Designing an antibody against an AMP-binding enzyme C-terminal domain

This site posed a problem of mixed chemistry. Nonpolar side chains lay among charged ones on a surface of helices, strands and loops, so a binder had to cover hydrocarbon without leaving charges or backbone groups short of partners. The target was an AMP-binding enzyme C-terminal domain-containing protein, and the binder was an antibody Fv. All structures and binding effects described here came from computation, not experiment.

Target: MTSRKKDLLIINGRNHDPQTVEWAAAEVPGLRKGNVVAFTRPGRTTEEVVIVAELRGGHAATVARQVRGHIQTKLSLPVAEVLLLVPGELPKTSSGKVRRSRTRQHYLEGTLHGGVLQAK

Starting Fv: VH: EVQLVESGGGLVQPGGSLRLSCAASGFTLSDYNMHWVRQAPGKGLEWVASINTLLEETSYADSVKGRFTISADTSKNTAYLQMNSLRAEDTAVYYCARDLRYLGGIIVTTTTLGFEYWGQGTLVTVSS VL: DIQMTQSPSSLSASVGDRVTITCRASQSVYNWLAWYQQKPGKAPKLLIYSATTLQSGVPSRFSGSRSGTDFTLTISSLQPEDFATYYCQQGLYRPLTFGQGTKVEIK

Structure prediction before any mutation:
């Protein structure tokens, strides 16, 4: 199944299906399908990819490096930011499906990260 | 309580070098991005450099690229700014600052919410 | 680079006045905007982050708002301790950039 045209990630004139990116990121140990969201933010010359995922295992730094490296290797797609959240923190529908556009909205509003509120 | 204490400022001739230190207490350095911001006498604030202390990824203002190096030593809970090839326009009070955002869930980032804690600054004067 | 243009560069006001300072970004930074207060000889102090969120310990007379690329810091009733220089800062794009500052002076 492919995403609708308006959901495509358009990077340097190339289209990427956000679901393809999300599934590729979920191959990294410590992440799971259905707990990864990919979207873009405006960049200076092109849109930039942001990946937000719930960290289900492993060390955060290792998982984030592996996600960025894996997406670059598999899809030739640079990732500007990898955000790893506590399990259950991604916005989801009542059926448990991740909400990509709401997650992007929270990211741009500066409210998604939880970094201010998640100090040890 | 969170504290940041800068040291290493002083008078130096153009072309010289200084190393600034930012000793952190009350938190673990690797949990936060750290920044250097400078303020020339009577002027506004200018961002200089940042480090993601967990990944050791760095970024610099264009005016200092190739001359300044930000680093962190987590075993000493201290951040550093190595300043080489100093110029008169580098004269400023140098502040270190802790990013507001806890890194436990954010590993690769080019964004900043704001600087929650600042040191009191150390003066660097570059004069012949 | 994202330019942050503050206005006014200075203003005079009396205790009790409502003070409004604006900051315009040269392109959208969404809500990635912080406000700082700085008194002479002191380090800056964070007032507001994410454009509208008040930092812990900051008096409620301070507020922030956003309309597109325009950001406003408002002090609802100026107090003697509020005479200072105020800076905005965008945090979405590198290089991180500050506005040039707004000095609030006693009338």
């Amino acid at each position: 199944m492919t995403s609708r045209k308006k959901d495509l990630l358009i990077i340097n004139g190339r289209n990427h299906d956000p679901q393809t990116v999300e599934w590729a990121a979920a191959e990294v140990p410590g992440l799971r399908k259905g707990n990864v969201v990919a979207f873009t933010r405006p960049g200076r010359t092109t849109e930039e990819v942001v990946i937000v995922a719930e960290l289900r295992g492993g060390h955060a730094a290792t998982v984030a490096r592996q996600v960025r490296g894996h997406i670059q290797t598999k899809l030739s797609l640079p990732v500007a930011e990898v955000l790893l959240l506590v399990p259950g923190e991604l916005p989801k529908t009542s059926s448990g499906k991740v909400r990509r556009s709401r997650t992007r909205q929270h990211y741009l509003e500066g409210t998604l990260h939880g970094g201010v509120l998640q100090a040890k | 309580e969170v504290q940041l204490v800068e040291s290493g400022g002083g008078l130096v001739q153009p072309g010289g070098s200084l190393r600034l230190s930012c000793a952190a207490s009350g938190f673990t350095l690797s949990d936060y991005n750290m920044h250097w911001v400078r303020q020339a006498p009577g002027k506004g604030l200018e961002w200089v450099a940042s480090i993601n202390t967990l990944l050791e990824e760095t970024s610099y203002a264009d005016s200092v690229k190739g001359r300044f190096t930000i680093s962190a030593d987590t075993s000493k809970n201290t951040a550093y700014l190595q300043m080489n090839s100093l110029r008169a326009e580098d004269t400023a009070v140098y502040y270190c600052a802790r990013d507001l955002r806890y890194l436990g869930g954010i590993i690769v980032t080019t964004t900043t919410l704001g600087f929650e804690y600042w040191g009191q600054g150390t003066l660097v004067t570059v004069s012949s | 680079d994202i330019q942050m243009t503050q206005s006014p560069s200075s203003l005079s006001a009396s205790v009790g006045d409502r003070v409004t300072i604006t900051c315009r970004a040269s392109q959208s930074v969404y809500n990635w905007l912080a406000w700082y207060q700085q008194k002479p000889g002191k380090a800056p102090k964070l007032l507001i982050y994410s454009a509208t969120t008040l930092q812990s310990g900051v008096p409620s007379r301070f507020s922030g708002s956003r309309s597109g690329t325009d950001f406003t810091l408002t002090i609802s009733s100026l107090q003697p301790e509020d005479f200072a220089t105020y800076y905005c800062q965008q945090g979405l794009y590198r290089p991180l950039t500050f506005g040039q500052g707004t000095k609030v002076e006693i009338k």

Numbering is sequential along each chain. Antibody residues are marked VH or VL, and all others belong to the target. At the start, VH touched Ala61, Arg65, Arg68, Glu81, Arg41 and Val116, while VL lay mainly against Pro42 and residues 107 to 110. Each round was compared with the parent sequence, the best design up to that point.

Round 1. VL Leu92Phe greatly improved predicted binding. The leucine, in CDR-L3, had made no lasting contact. The phenylalanine rested against Arg41, Pro42 and Leu108, with a backbone hydrogen bond to Arg41. Its broad ring probably suited the nonpolar surface formed by proline, leucine and the arginine's hydrocarbon stem. This variant became the parent sequence.

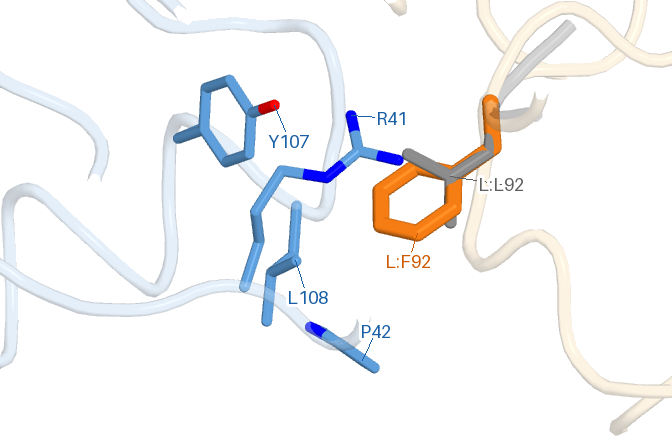
VL Leu92Phe is shown near Arg41, Pro42, Tyr107 and Leu108, with the old side chain gray, the new one orange and target residues blue. Throughout, dashed lines are the polar contacts of just the one model drawn; some don't hold up in repeat predictions, and the text doesn't count them.

Round 2. With VH Gly105Val, VL Phe92Leu and VL Arg94Asp, predicted binding was reduced. VL Leu92 kept the bond to Arg41 but traded the ring's packing for contact with Tyr107. VH Val105 reached Leu83 and Leu85, while VL position 94 only grazed Arg44 with either charge. Given round 1, losing the ring was the likeliest cause.

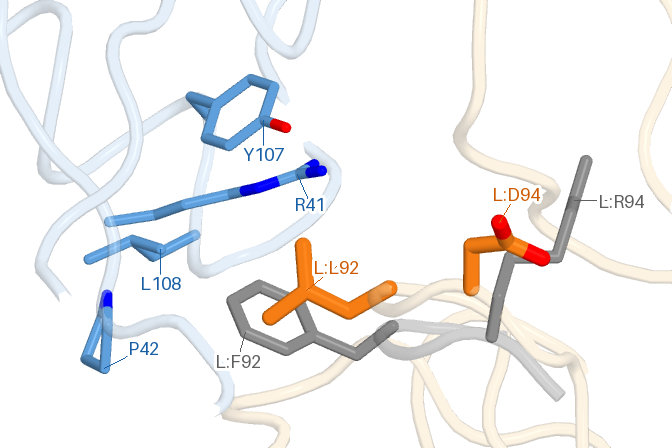
VL Phe92Leu and VL Arg94Asp are shown with Arg41, Pro42, Tyr107 and Leu108.

Round 3. VH Leu29Ile, VH Leu103Ser and VL Gly91Asn together improved predicted binding. Only VH position 103, in CDR-H3, touched the target. Serine kept the leucine's backbone pairing with Gly115, added a hydrogen bond to that backbone, and lay against Val116 and Leu117. Nearby, VH Gly105 paired with the backbone of Val86, and VH Ile106 and Ile107 reached His113 and Leu55, respectively. A smaller residue may have let the loop settle, although no mutation was isolated. All three were carried forward.

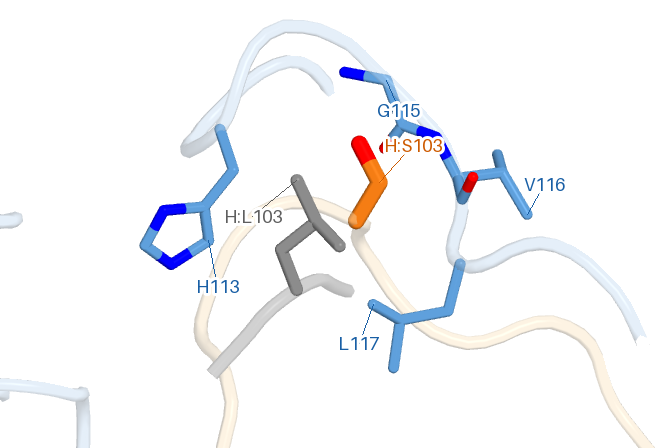
VH Leu103Ser is shown with His113, Gly115, Val116 and Leu117, the old binder laid onto the new pose.

Round 4. The combination of VH Gly26Lys, VL Ser50Ala and VL Tyr93Arg reduced predicted binding. VH position 26 made no contact. Lacking a hydroxyl, VL Ala50 lost the hydrogen bond to the Gly110 backbone. VL Arg93 replaced tyrosine's packing against Pro42 with a bond to its backbone and lay beside Arg44, where another positive charge may have been unwelcome. Bonds from VH Thr110 and Thr111 to Glu81 were also lost.

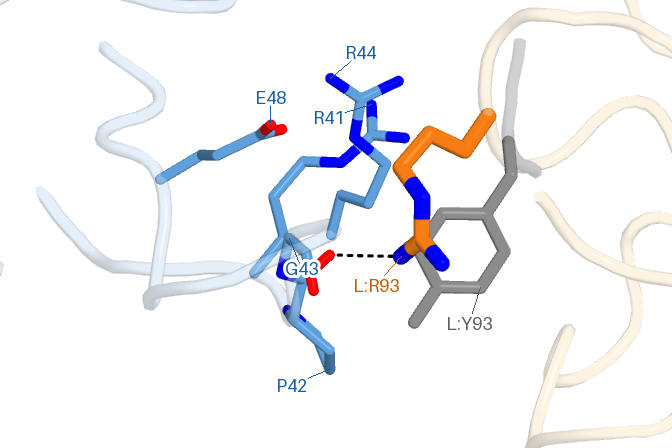
VL Tyr93Arg is shown with Arg41, Pro42, Gly43 and Arg44.

Round 5. After VH Gly26Tyr, Tyr32Arg and Arg98Lys, predicted binding was improved. None of these positions held a contact before or after, so any explanation was indirect. They may have shifted CDR-H3, since VH Ser103 gained backbone pairing with His113, VH Thr111 met the same histidine, and VH Leu113 reached Gly110. This variant became the parent sequence.

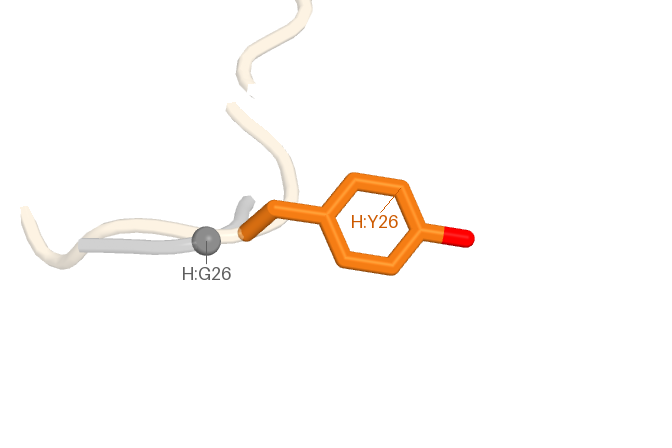
VH Gly26Tyr is shown, with no target residue close enough to be drawn.

Round 6. VH Thr109Ser, VH Thr110Ser and VL Phe92Ala sharply reduced predicted binding, and the parent sequence stayed. VH Ser110 preserved the bonds to Glu81, but VH Ser109 lost threonine's bond to Glu81 and its packing against Leu83 and His113. VL Ala92 lost all the ring's contacts. Removing nonpolar bulk at these two places probably loosened the fit.

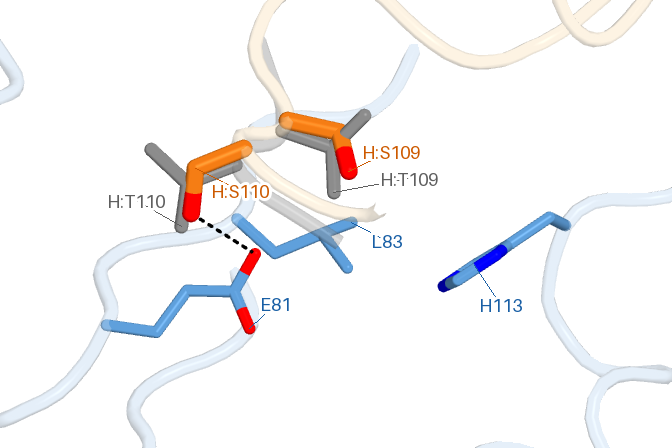
VH Thr109Ser and Thr110Ser are shown with Glu81, Leu83 and His113.

Round 7. VH Ser103Phe alone reduced predicted binding. Serine had paired with the His113 backbone and sat against Gly114, whereas phenylalanine only brushed that loop. VH Thr111 and Leu113 also lost their packing against His113. Together with round 3, this suggested that a small side chain let the two backbones approach more closely.

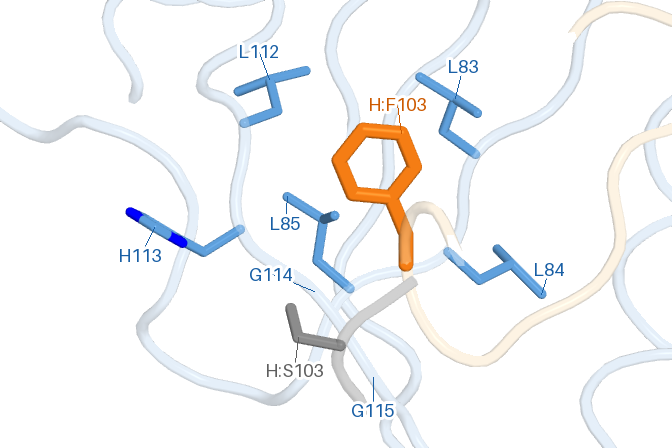
VH Ser103Phe is shown near Leu85, His113, Gly114 and Gly115, the old binder laid onto the new pose.

Round 8. For VH Leu55Glu, VH Gly104Ile and VL Tyr93Asp, the reduction in predicted binding was large. VH Glu55, in CDR-H2, exchanged contact with Ala61 for a salt bridge to Arg68, already the partner of VH Glu57. VL Asp93 gave up packing against Pro42, and VH Ile104 found no partner. CDR-H3 also lost contacts with His113 and Glu81. The new charge pair apparently could not offset these losses.

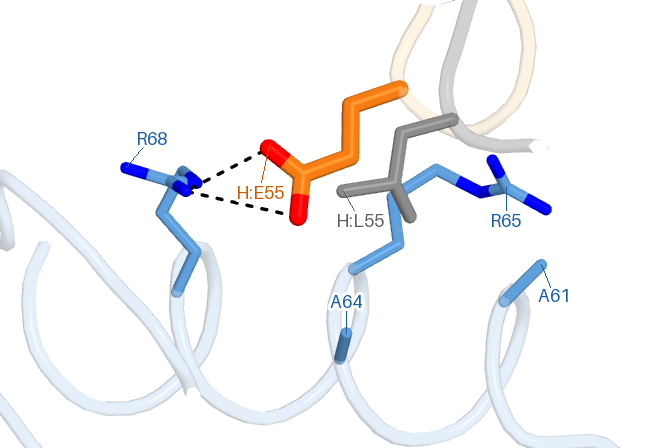
VH Leu55Glu is shown with Ala61, Ala64, Arg65 and Arg68.

Round 9. VH Leu100Phe, VH Leu113Tyr and VL Phe92Lys reduced predicted binding substantially. VH Phe100 lost the leucine's contact with Val116, and VH Tyr113 met Leu117 instead of Gly110 and His113. VL Lys92 lost the ring's contacts and put a positive charge near Arg41. Repulsion and displaced packing could both have contributed.

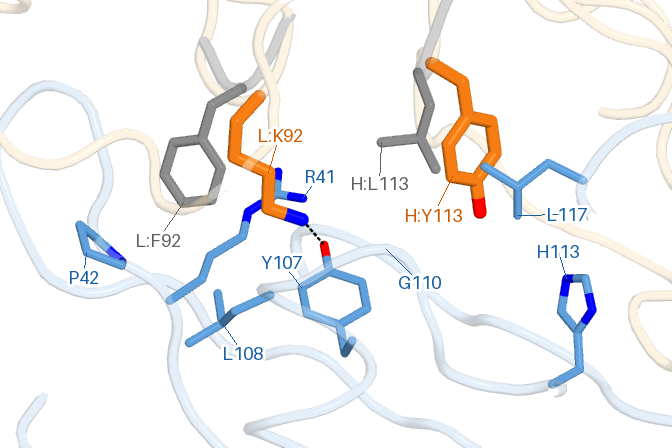
VL Phe92Lys and VH Leu113Tyr are shown with Arg41, Pro42, Leu108, Gly110, His113 and Leu117.

Round 10. VL Gln55Leu left predicted binding essentially unchanged and was not kept. Both CDR-L2 residues only skimmed Val116, so the added hydrophobicity probably had little to cover. The pairing of VH Ser103 with His113 disappeared, suggesting that this bond alone was not decisive.

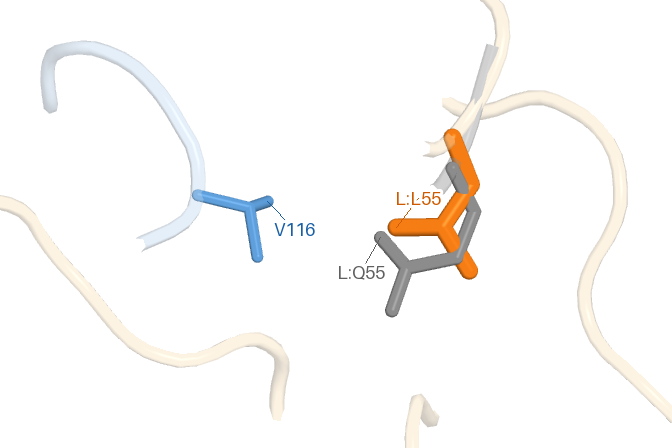
VL Gln55Leu is shown with Val116.

Round 11. With VH Glu116Ser, VH Tyr117Ser and VL Tyr49Trp, predicted binding stayed about the same. Both serines lost hydrogen bonds to Gln118, and the framework tryptophan gave up Val116 for a glancing contact with Gly110. These interactions near the target's C-terminus seemed to contribute little. The parent sequence was retained.

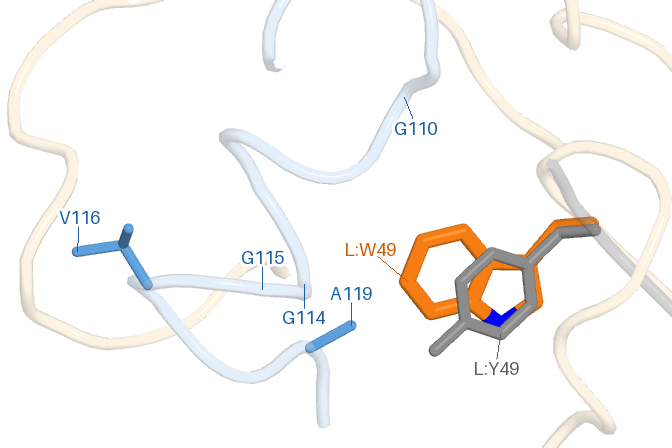
VL Tyr49Trp is shown with Gly110, Gly114, Gly115 and Val116.

Round 12. VH Gly105Asn, VH Ile107Pro and VL Phe92His greatly reduced predicted binding. No reliable arrangement of the complex emerged, so the new contacts were unknown. In the parent sequence, VH Gly105 and Ile107 paired with the backbones of Val86 and Leu84, and the isoleucine covered target Leu55, Leu85 and Val86. Proline lacks an amide hydrogen and could have broken this pairing, while histidine was a more polar substitute for the VL ring.

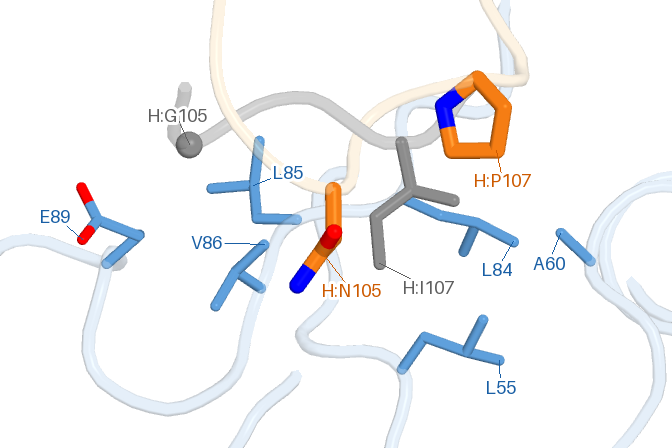
VH Ile107Pro and Gly105Asn are shown with target Leu55, Leu84, Leu85 and Val86, the variant laid onto the earlier design's pose.

Round 13. Under VH Tyr102Arg, VH Glu116Asp and VL Tyr30Gly, predicted binding was much reduced. VH position 102 moved from His113 to Leu117, and the shorter VH Asp116 missed Gln118. In CDR-L1, glycine could not replace tyrosine's cover of Pro42 and Leu108. Since the Gln118 bond had seemed dispensable, the lost aromatic rings were the likelier causes.

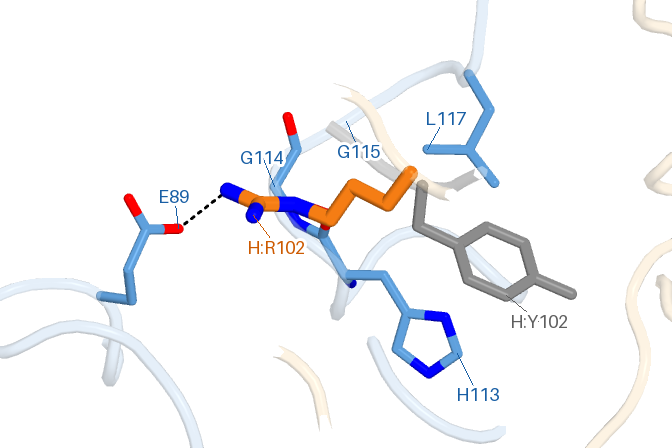
VH Tyr102Arg is shown with His113, Gly114, Gly115 and Leu117.

Round 14. VH Tyr117Met made no appreciable difference to predicted binding and was not adopted. Methionine lost the tyrosine's hydrogen bond to Gln118 and gained nothing. This supported the inference from round 11 that the bond was worth little, perhaps because water could replace it.

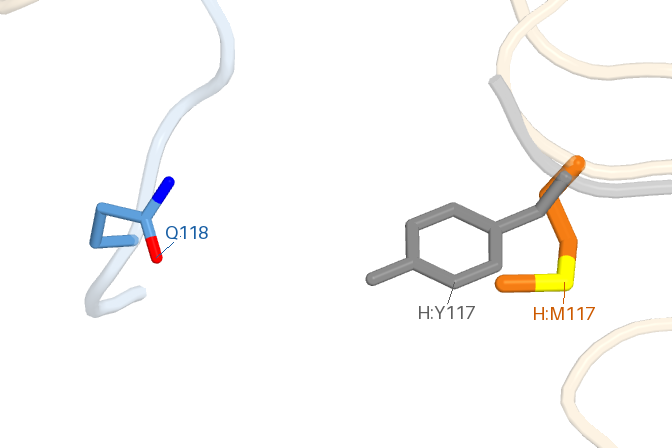
VH Tyr117Met is shown with Gln118.

Round 15. VH Tyr102Phe, VH Val108Leu and VL Tyr93Val brought a reduction in predicted binding. VH Leu108 kept valine's contact with Ala60 and its packing and backbone pairing with Leu84. However, VH Phe102 left His113, and VL Val93 shifted from Pro42 to Gly43 and Arg44. The lost tyrosine contacts may have outweighed a new salt bridge between VH Asp62 and Arg44.

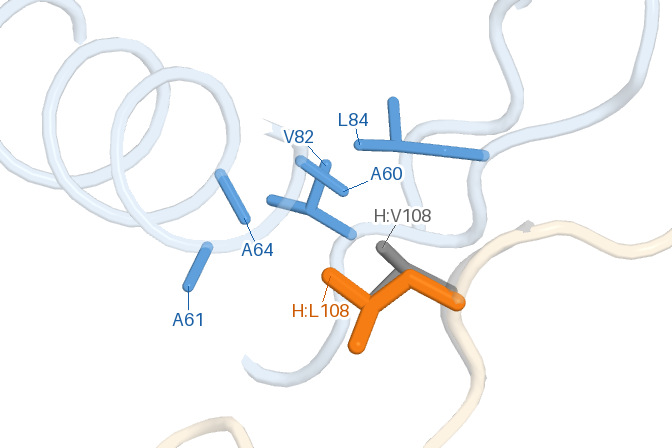
VH Val108Leu is shown with Ala60, Ala61, Val82 and Leu84.

Round 16. VH Gly105Val, VL Trp32Phe and VL Tyr93Arg also left predicted binding reduced. VH Val105 kept the Val86 pairing and touched Glu89. VL Phe32 still lay against Tyr107 but, lacking the indole NH, lost tryptophan's hydrogen bonding to the Tyr107 and Leu108 backbone. VL Arg93 again sat beside Arg44. The VL changes offered plausible, though unisolated, explanations.

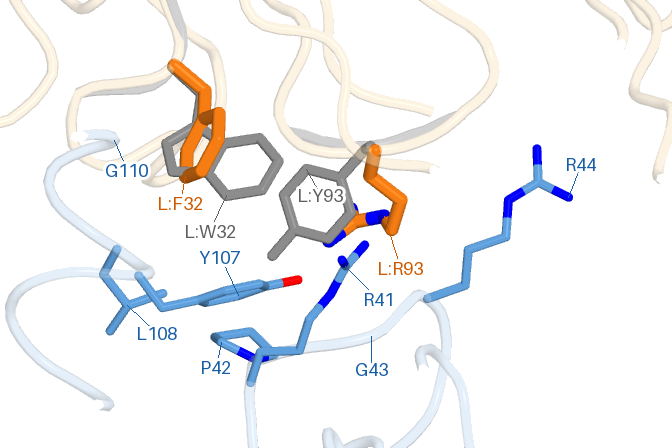
VL Trp32Phe and Tyr93Arg are shown with Pro42, Gly43, Arg44, Tyr107 and Leu108.

The best design was the parent sequence from round 5, with a confidently modelled interface and predicted binding far better than at the start. It carried VH Gly26Tyr, Leu29Ile, Tyr32Arg, Arg98Lys and Leu103Ser, with VL Gly91Asn and Leu92Phe.

Final Fv: VH: EVQLVESGGGLVQPGGSLRLSCAASYFTISDRNMHWVRQAPGKGLEWVASINTLLEETSYADSVKGRFTISADTSKNTAYLQMNSLRAEDTAVYYCAKDLRYSGGIIVTTTTLGFEYWGQGTLVTVSS VL: DIQMTQSPSSLSASVGDRVTITCRASQSVYNWLAWYQQKPGKAPKLLIYSATTLQSGVPSRFSGSRSGTDFTLTISSLQPEDFATYYCQQNFYRPLTFGQGTKVEIK

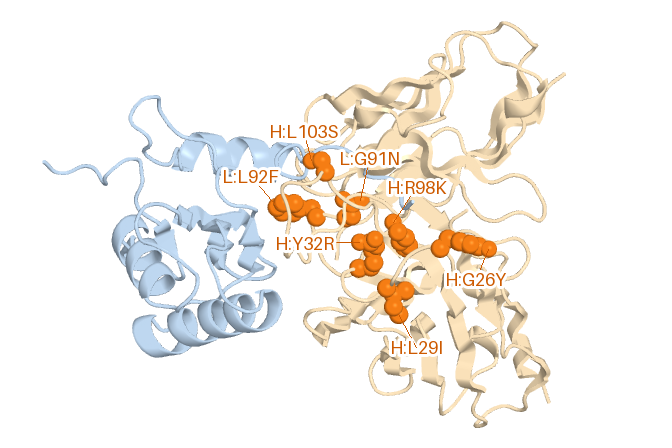
The whole final complex is shown with the target pale blue, the binder pale orange and side chains that differ from the start as orange spheres.

The predictions most clearly favored phenylalanine at VL 92, against Arg41, Pro42 and Leu108, and a small residue at VH 103, beside His113 and Gly114. Both were supported by single mutations. With less certainty, they favored tyrosines at VL 30, VL 93 and VH 102, and hydrogen-bonding side chains at VL Trp32 and Ser50 facing target backbone. The favored CDR-H3 paired with Leu84 and Val86 through VH Gly105, Ile107 and Val108, covered nearby leucines with branched side chains, and offered VH threonines 109 to 111 to Glu81.

Designs were predicted to fare worse with bulk at VH 103 and, in combination with other mutations, with proline at VH 107, positive charge beside Arg41 or Arg44, or salt bridges gained while packing was lost. Bonds to Gln118 appeared optional.